The target is a lipocalin-like domain-containing protein from the Bacteroidota/Chlorobiota group.

Target sequence: MIFNLIISLIIITLNEDVEKENLVGNWERVCLENDALGFQISHCNFFGDREMFINEWNYIEMTYKNGERRFYDYSLDGDKLKIFHKYNEEVNTNITIDGDTLIIESKEIYNEMMNRKFEAEYNRVYFVRDN

Starting binder: MTEEVTVTIDGKTTTMEVTQGENEVTFTLSFEGHTLTANKPIDGDDYDSDDIFQSAADVVIEFLKMVKKAKQ

Modelled complex:
């Protein structure tokens, strides 16, 4: 009998502290990835569907393709970025900045259309710095 | 308008076609001789990449259920 079917999901991150000075700025979303149980999906063939402005006063401004803007508070602790959404929903993420690429990873997805949080295996959102 | 979502099942990669029409988005996944087509209604212009991505994941789940049932 085989007993050790423990599915250990390992998030491979660059576990370096992120300096707020490197997080501050303008970012353009370029990729979405998800590792689910039994399959993986990736959608990376879109441009400019989401722009993100992050300031030093713990404020995120998200601009949608249609020009709609949404605003969130955030907190940064090391590589841990917490984003505060409506209805006291907190999305906990781990972030990596690799040059001009910001990678946001979490087991949680917030759907803005439905105003609710979903749990997934692993989600990665890729942003590139917008100069 | 057609976009592509990359799907990997058992280490093998395929492409899901996502066609956005006026009132619906159509998802088509073909893999190892099986095909599933699903239609999702659009409510306005707010069907963005997050909605496509989440719907795509749901389609893969339905596809895998269909394939599992067909092999029994």
């Amino acid at each position: 009998m085989i007993f050790n079917l423990i599915i250990s999901l390992i998030i491979i991150t660059l576990n370096e502290d992120v300096e707020k000075e490197n997080l501050v700025g303008n970012w353009e979303r370029v990729c979405l990835e998800n590792d689910a149980l039994g399959f993986q999906i990736s959608h990376c063939n879109f441009f400019g569907d989401r722009e993100m402005f992050i300031n030093e006063w713990n404020y995120i401004e998200m601009t949608y393709k249609n020009g709609e803007r949404r605003f969130y508070d955030y907190s940064l602790d090391g590589d841990k970025l917490k984003i505060f959404h409506k209805y006291n929903e907190e999305v906990n993420t781990n972030i990596t900045i690799d040059g001009d690429t910001l990678i946001i990873e979490s087991k949680e997805i917030y759907n803005e259309m439905m105003n609710r949080k979903f749990e997934a295996e692993y989600n990665r959102v890729y942003f590139v710095r917008d100069n | 308008m057609t976009e592509e979502v990359t799907v990997t099942i058992d280490g093998k990669t395929t492409t899901m076609e996502v066609t956005q029409g006026e009132n619906e988005v159509t998802f088509t996944l073909s893999f190892e001789g099986h095909t599933l087509t699903a239609n999702k209604p659009i409510d306005g212009d707010d069907y963005d990449s997050d909605d496509i991505f989440q719907s795509a994941a749901d389609v893969v789940i339905e596809f895998l259920k269909m394939v599992k049932k067909a092999k029994q």

All structures and binding changes described here are computed predictions, not measurements.

## Mutant 1

E4F, D51E and F53Y alter the starting binder, our first template. E4 makes a backbone hydrogen bond with target N45, D51 bonds to N111, and F53 lies against L32, E33, N34 and I41 through H43. Where does predicted binding stand relative to the template?

Prediction: Behind it, so the template stays. Y53 bonds to target N34 but loses S42 and H43, while F4 and E51 only graze the target. The new bond apparently cannot repay these losses.

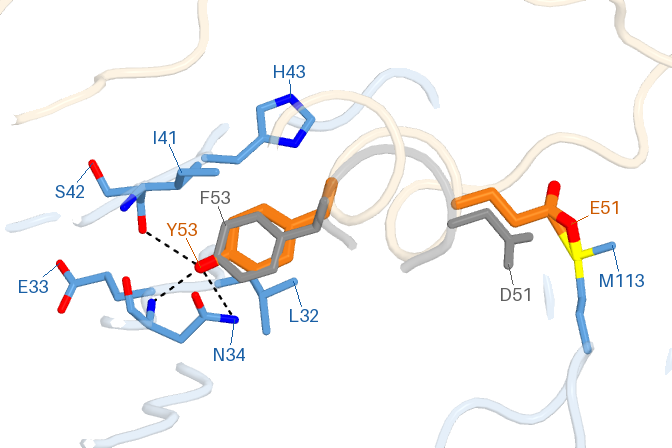
F53Y and D51E near target L32, N34 and M113, with old side chains gray, new ones orange and target residues blue. The close-ups each come from a single predicted structure, whose polar contacts are dashed; the text counts only contacts that most of the models share.

## Mutant 2

E3A, E4V and V7Y change the binder's first strand, where E3 hydrogen-bonds to target H43, E4 bonds to N45 and V7 rests on I41. A colleague expects weaker binding. Do the predictions agree?

Prediction: Yes, much weaker, with no reliable pose. Tyrosine may crowd the pairing between binder and target strands.

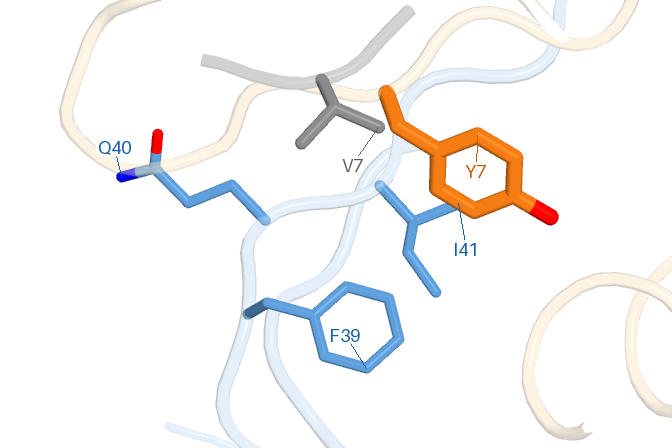
V7Y beside target F39, Q40 and I41.

## Mutant 3

A57F and I61V change two residues of the binder's helix that touch target F39. Would one anticipate weaker binding?

Prediction: No, better binding is anticipated, and this becomes the template. F57 reaches target A36, F39 and I41, while V61 keeps F39. The ring probably covers hydrophobic surface that alanine left bare.

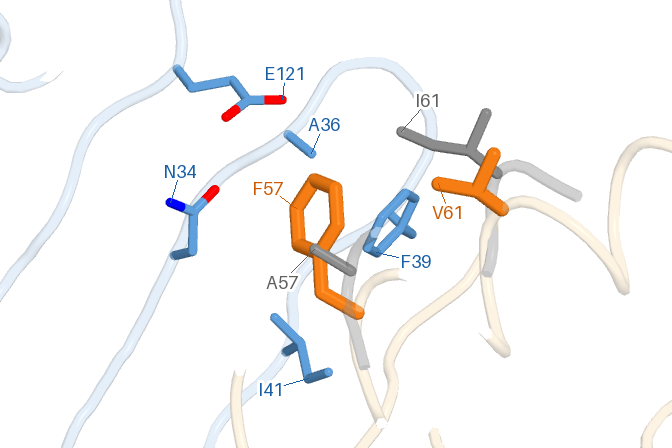
A57F and I61V near target A36, F39 and I41.

## Mutant 4

F53W replaces the binder's ring between target L32 and H43, and A56S changes a residue that grazes I41. True or false: predicted affinity rises.

Prediction: False; it falls, and the template stays. W53 keeps the same neighbors, but binder I52 loses target H43. The larger ring may shift the helix, though the contacts explain little.

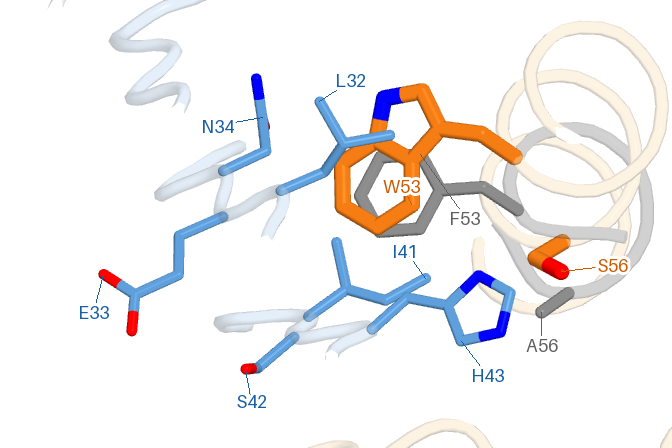
F53W and A56S near target L32, I41 and H43.

## Mutant 5

V60I and L64V alter two binder helix residues resting on target F39. How does modelled binding compare with the template's?

Prediction: It falls far behind, and no dependable pose emerges. Enlarging one side chain and shortening the other may spoil the fit around F39.

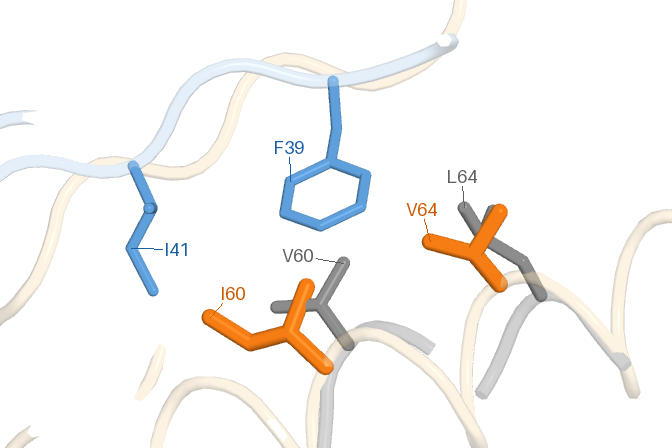
V60I and L64V, laid onto the template's pose, near target F39 and I41.

## Mutant 6

D50E, D58S and V61I lie in the binder's helix. D50 forms salt bridges with target R29 and R50, D58 has no lasting contact, and V61 touches F39. Is a colleague right to expect weaker binding?

Prediction: No, modelled binding strengthens, making this the template. E50 keeps both bridges and touches target L32, S58 meets M114, and I61 reaches L37, F39, M114 and F118. Broader packing is a plausible cause, but no single mutation can be credited.

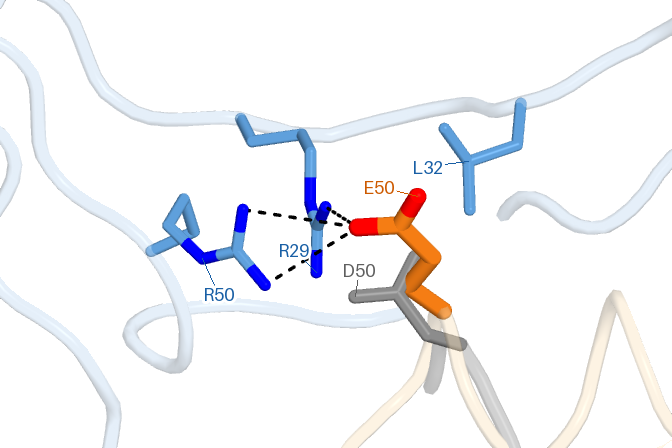
D50E with target R29, L32 and R50.

## Mutant 7

E3T changes the binder strand residue that bonded to target H43. S49A changes a helix residue that touches F46 and makes a backbone hydrogen bond with D49. Should we anticipate a loss of binding?

Prediction: No, a gain is anticipated, and both mutations enter the template. T3 rests against target H43, and A49 keeps serine's contacts. Alanine may stabilize the helix, but the contacts alone do not explain the gain.

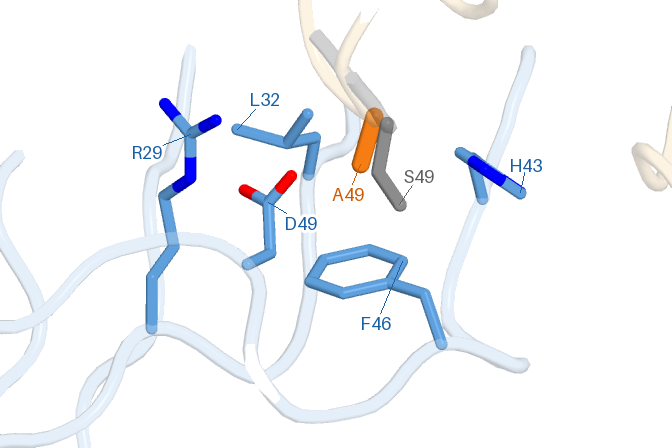
S49A near target H43, F46 and D49.

## Mutant 8

K40F changes a binder strand residue with no regular target contact, and D46H replaces a loop residue that hydrogen-bonds to target N66. True or false: computed affinity improves.

Prediction: False; it drops sharply, and the pose is uncertain. Either losing the N66 bond or disturbing the binder's fold could be responsible.

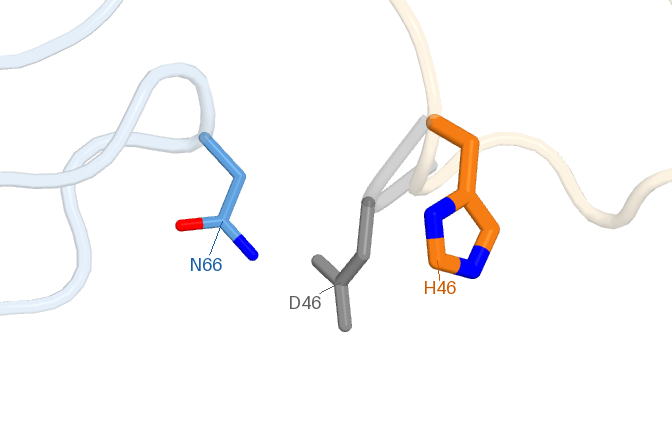
D46H, laid onto the template's pose, beside target N66.

## Mutant 9

I61M and L64Y alter the binder's helix, where both old residues touch target F39 and I61 also meets L37, M114 and F118. Where is this mutant predicted to stand?

Prediction: Far behind the template. Y64 adds target G38, but M61 keeps only F39. Methionine may fit poorly, or tyrosine may push the helix away.

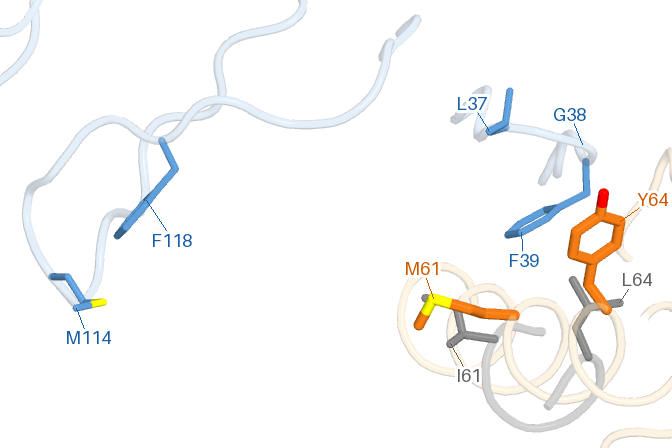
I61M and L64Y near target L37, F39, M114 and F118.

## Mutant 10

A49N and A56M enlarge two alanines in the binder's helix, the first against target F46 and D49, the second just reaching I41. A colleague anticipates poorer binding. Is that the forecast?

Prediction: Yes, far poorer, without a trustworthy pose. One or both sites probably lack room.

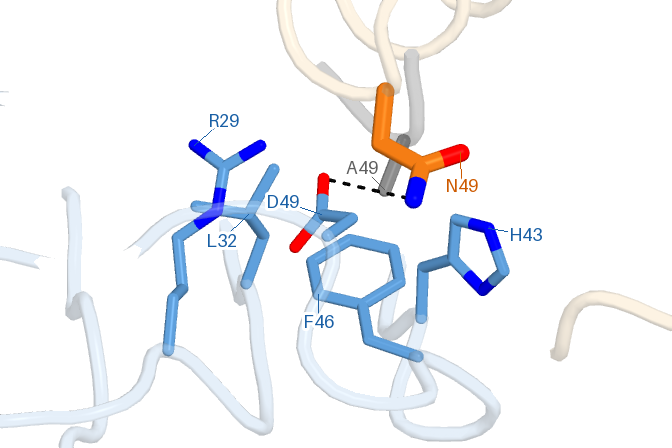
A49N near target H43, F46 and D49.

## Mutant 11

F53L replaces the binder's ring spanning target L32 to N34 and I41 to H43, while L64I changes a contact with F39. Would one expect binding to weaken?

Prediction: Yes, a large loss is expected. I64 still touches target F39, but L53 keeps only L32 and I41. Leucine seems unable to cover both strands as the flat ring does.

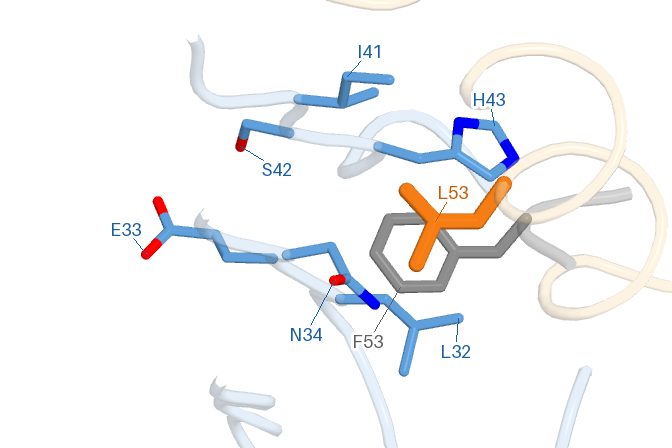
F53L near target L32, N34, I41 and H43.

## Mutant 12

E4I, V7I and A56I change binder residues with only glancing contacts: E4 with target H43, V7 with Q40 and I41, and A56 with I41. True or false: modelled affinity increases.

Prediction: False; it falls steeply, and the binder cannot be placed with confidence. Extra bulk around target I41 may obstruct strand pairing.

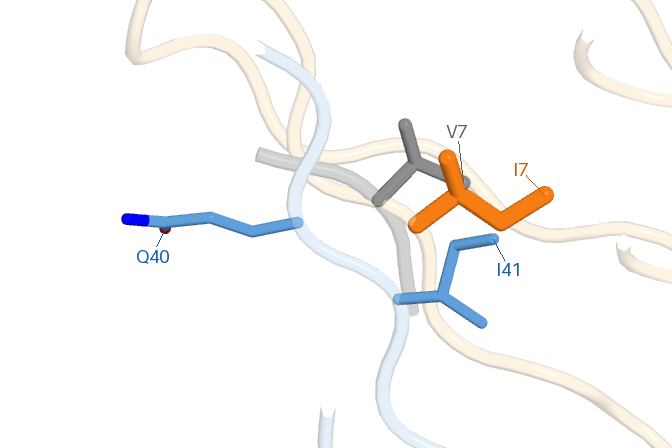
V7I beside target Q40 and I41.

## Mutant 13

V5I changes a binder strand residue resting on target I41 and H43, and A49D replaces the alanine against F46 and D49. How does predicted binding compare?

Prediction: It trails the template by a wide margin. I5 keeps its contacts. The binder's new aspartate bonds to target H43 but sits near the target's own D49, so repulsion is a likely cost.

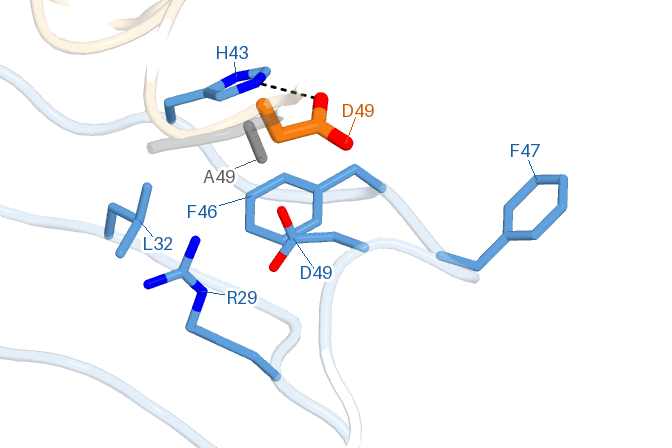
A49D near target H43, F46 and D49.

## Mutant 14

D10S and D48R change binder loops, and F57I the helix. D10 grazes target G38, D48 forms a salt bridge with R50, and F57 now touches N34, A36, L37, F39, I109 and F118. Is a colleague's expectation of weaker binding supported?

Prediction: Yes, computed binding is much weaker. I57 touches only target N34 and I41. R48 pairs with target E68 but approaches the positive R50 and R70. Lost packing and repulsion may both contribute.

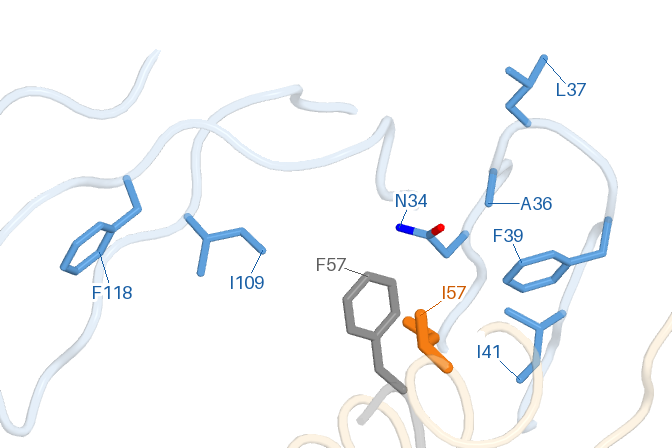
F57I among target N34, F39, I41 and F118.

## Mutant 15

A49D and E50D alter the binder's helix, where A49 touches target F46 and D49, and E50 bridges to R29 and R50. Would one anticipate poorer binding?

Prediction: Yes, much poorer binding is anticipated. Binder D50 keeps both bridges, but the aspartate at 49 again neighbors target D49, and binder D48 loses target R50. The resemblance to mutant 13 casts suspicion on A49D.

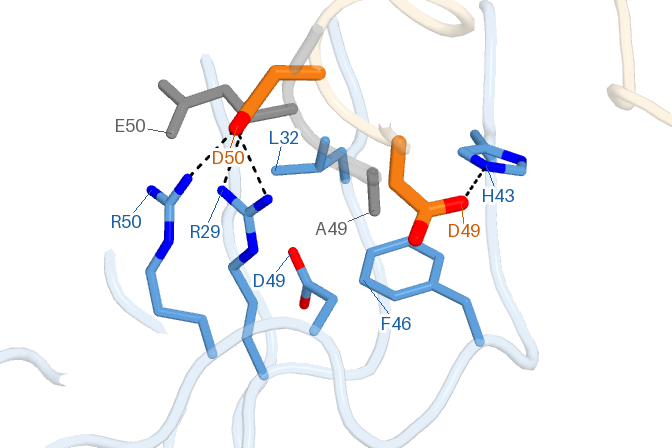
A49D and E50D near target R29, D49 and R50.

## Mutant 16

D10F changes the binder loop residue grazing target G38, and F57L replaces the ring nestled among A36, L37, F39, I109 and F118. True or false: predicted affinity goes up.

Prediction: False; it goes down substantially. F10 gains a backbone bond with target G38, but L57 reaches only N34, F39 and I41. Like isoleucine, leucine seems to underfill this site.

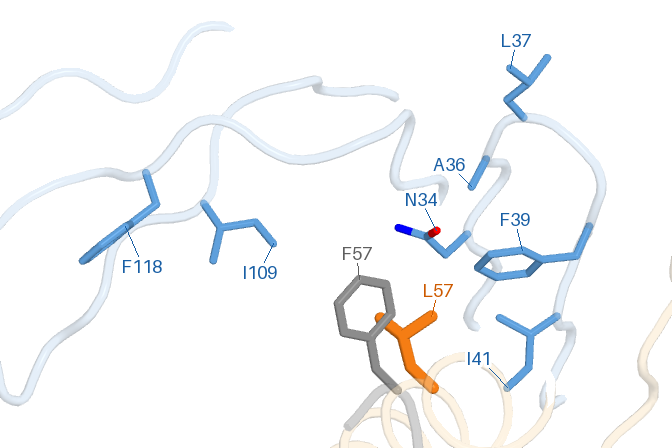
F57L among target N34, F39, I41 and F118.

## Mutant 17

D48N, F53R and I61Y replace the binder's salt bridge to target R50, its ring between L32 and H43, and its contact with L37, F39, M114 and F118. Where does computed binding stand?

Prediction: Far behind the template. N48 loses the bridge, R53 keeps only L32 of its old partners, and Y61 loses F39 and F118. New hydrogen bonds to target N123 and R116 appear to be poor compensation.

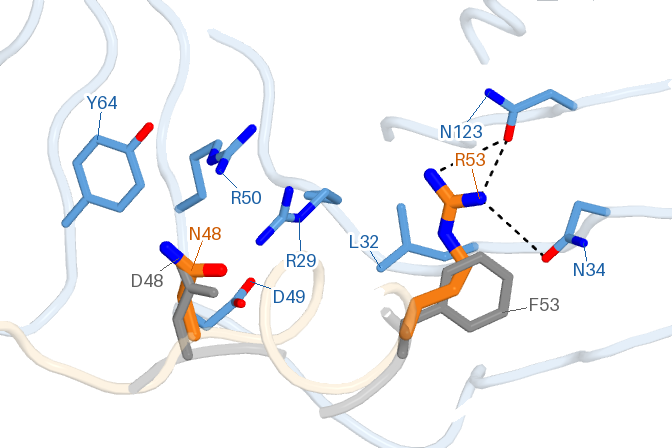
F53R and D48N near target L32, R50, Y64 and N123.

## Mutant 18

K40D changes a binder strand residue without lasting target contact, and D48V replaces the loop residue that meets target R50 and K65. A colleague expects weaker binding. Does the calculation agree?

Prediction: Yes, much weaker. Neither new residue holds a target contact. The lost salt bridge probably matters, though reversing the charge at 40 could also unsettle the binder.

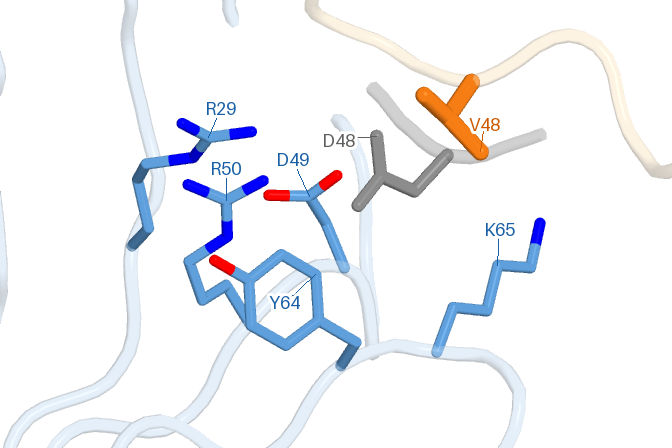
D48V near target R50 and K65.

## Mutant 19

E4R and V5D change the binder's strand, where E4 grazes target H43 and V5 rests on I41 and H43. F57M replaces the ring against F39 and its neighbors. Should weaker binding be anticipated?

Prediction: Yes, a large loss is anticipated, with no credible pose. Placing a charge against target I41 and removing the ring could each be costly.

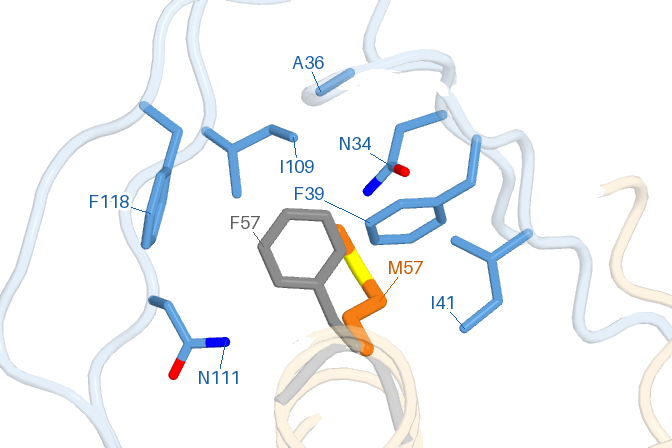
F57M, laid onto the template's pose, near target F39, I109 and F118.

## What the predictions favor

The best design is mutant 7, which carries E3T, S49A, D50E, A57F and D58S. It has a confidently modelled interface and is predicted to bind far better than the starting binder.

Final binder: MTTEVTVTIDGKTTTMEVTQGENEVTFTLSFEGHTLTANKPIDGDDYDAEDIFQSAFSVVIEFLKMVKKAKQ

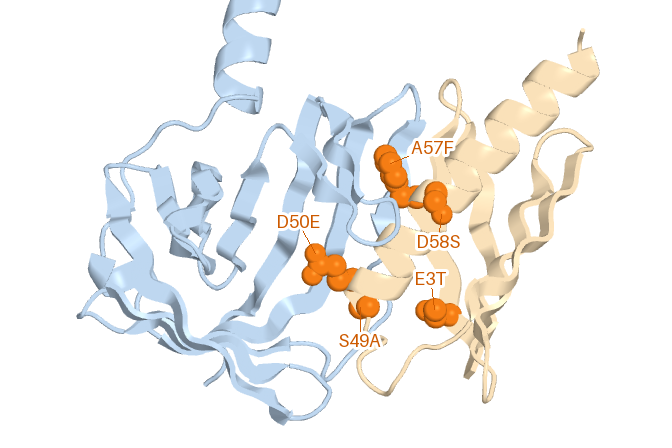
The final complex, with the target pale blue, the binder pale orange and side chains that differ from the start as orange spheres.

Every mutant combines mutations, so preferences at single positions are inferences. The predictions favor a binder strand whose T6 and T8 pair through the backbone with target S42 and Q40, with compact T3 and V5 against H43 and I41. On the helix, they favor phenylalanine at 53, across target L32 to N34 and I41 to H43, and at 57, against F39, I109 and F118. Aliphatic V60, I61 and L64 complete the cover over target F39.

At the polar end, they favor acidic binder residues at 48 and 50 for target R50 and R29, and aspartate at 46 for N66. Binder Q54 bonds to the target around N111, and small side chains suit binder positions 49 and 56.

The changes to avoid are replacing either phenylalanine, adding bulk at binder 7 or 56, putting an acid at 49 beside target D49, removing the charge at 48, and trading broad hydrophobic packing for isolated hydrogen bonds.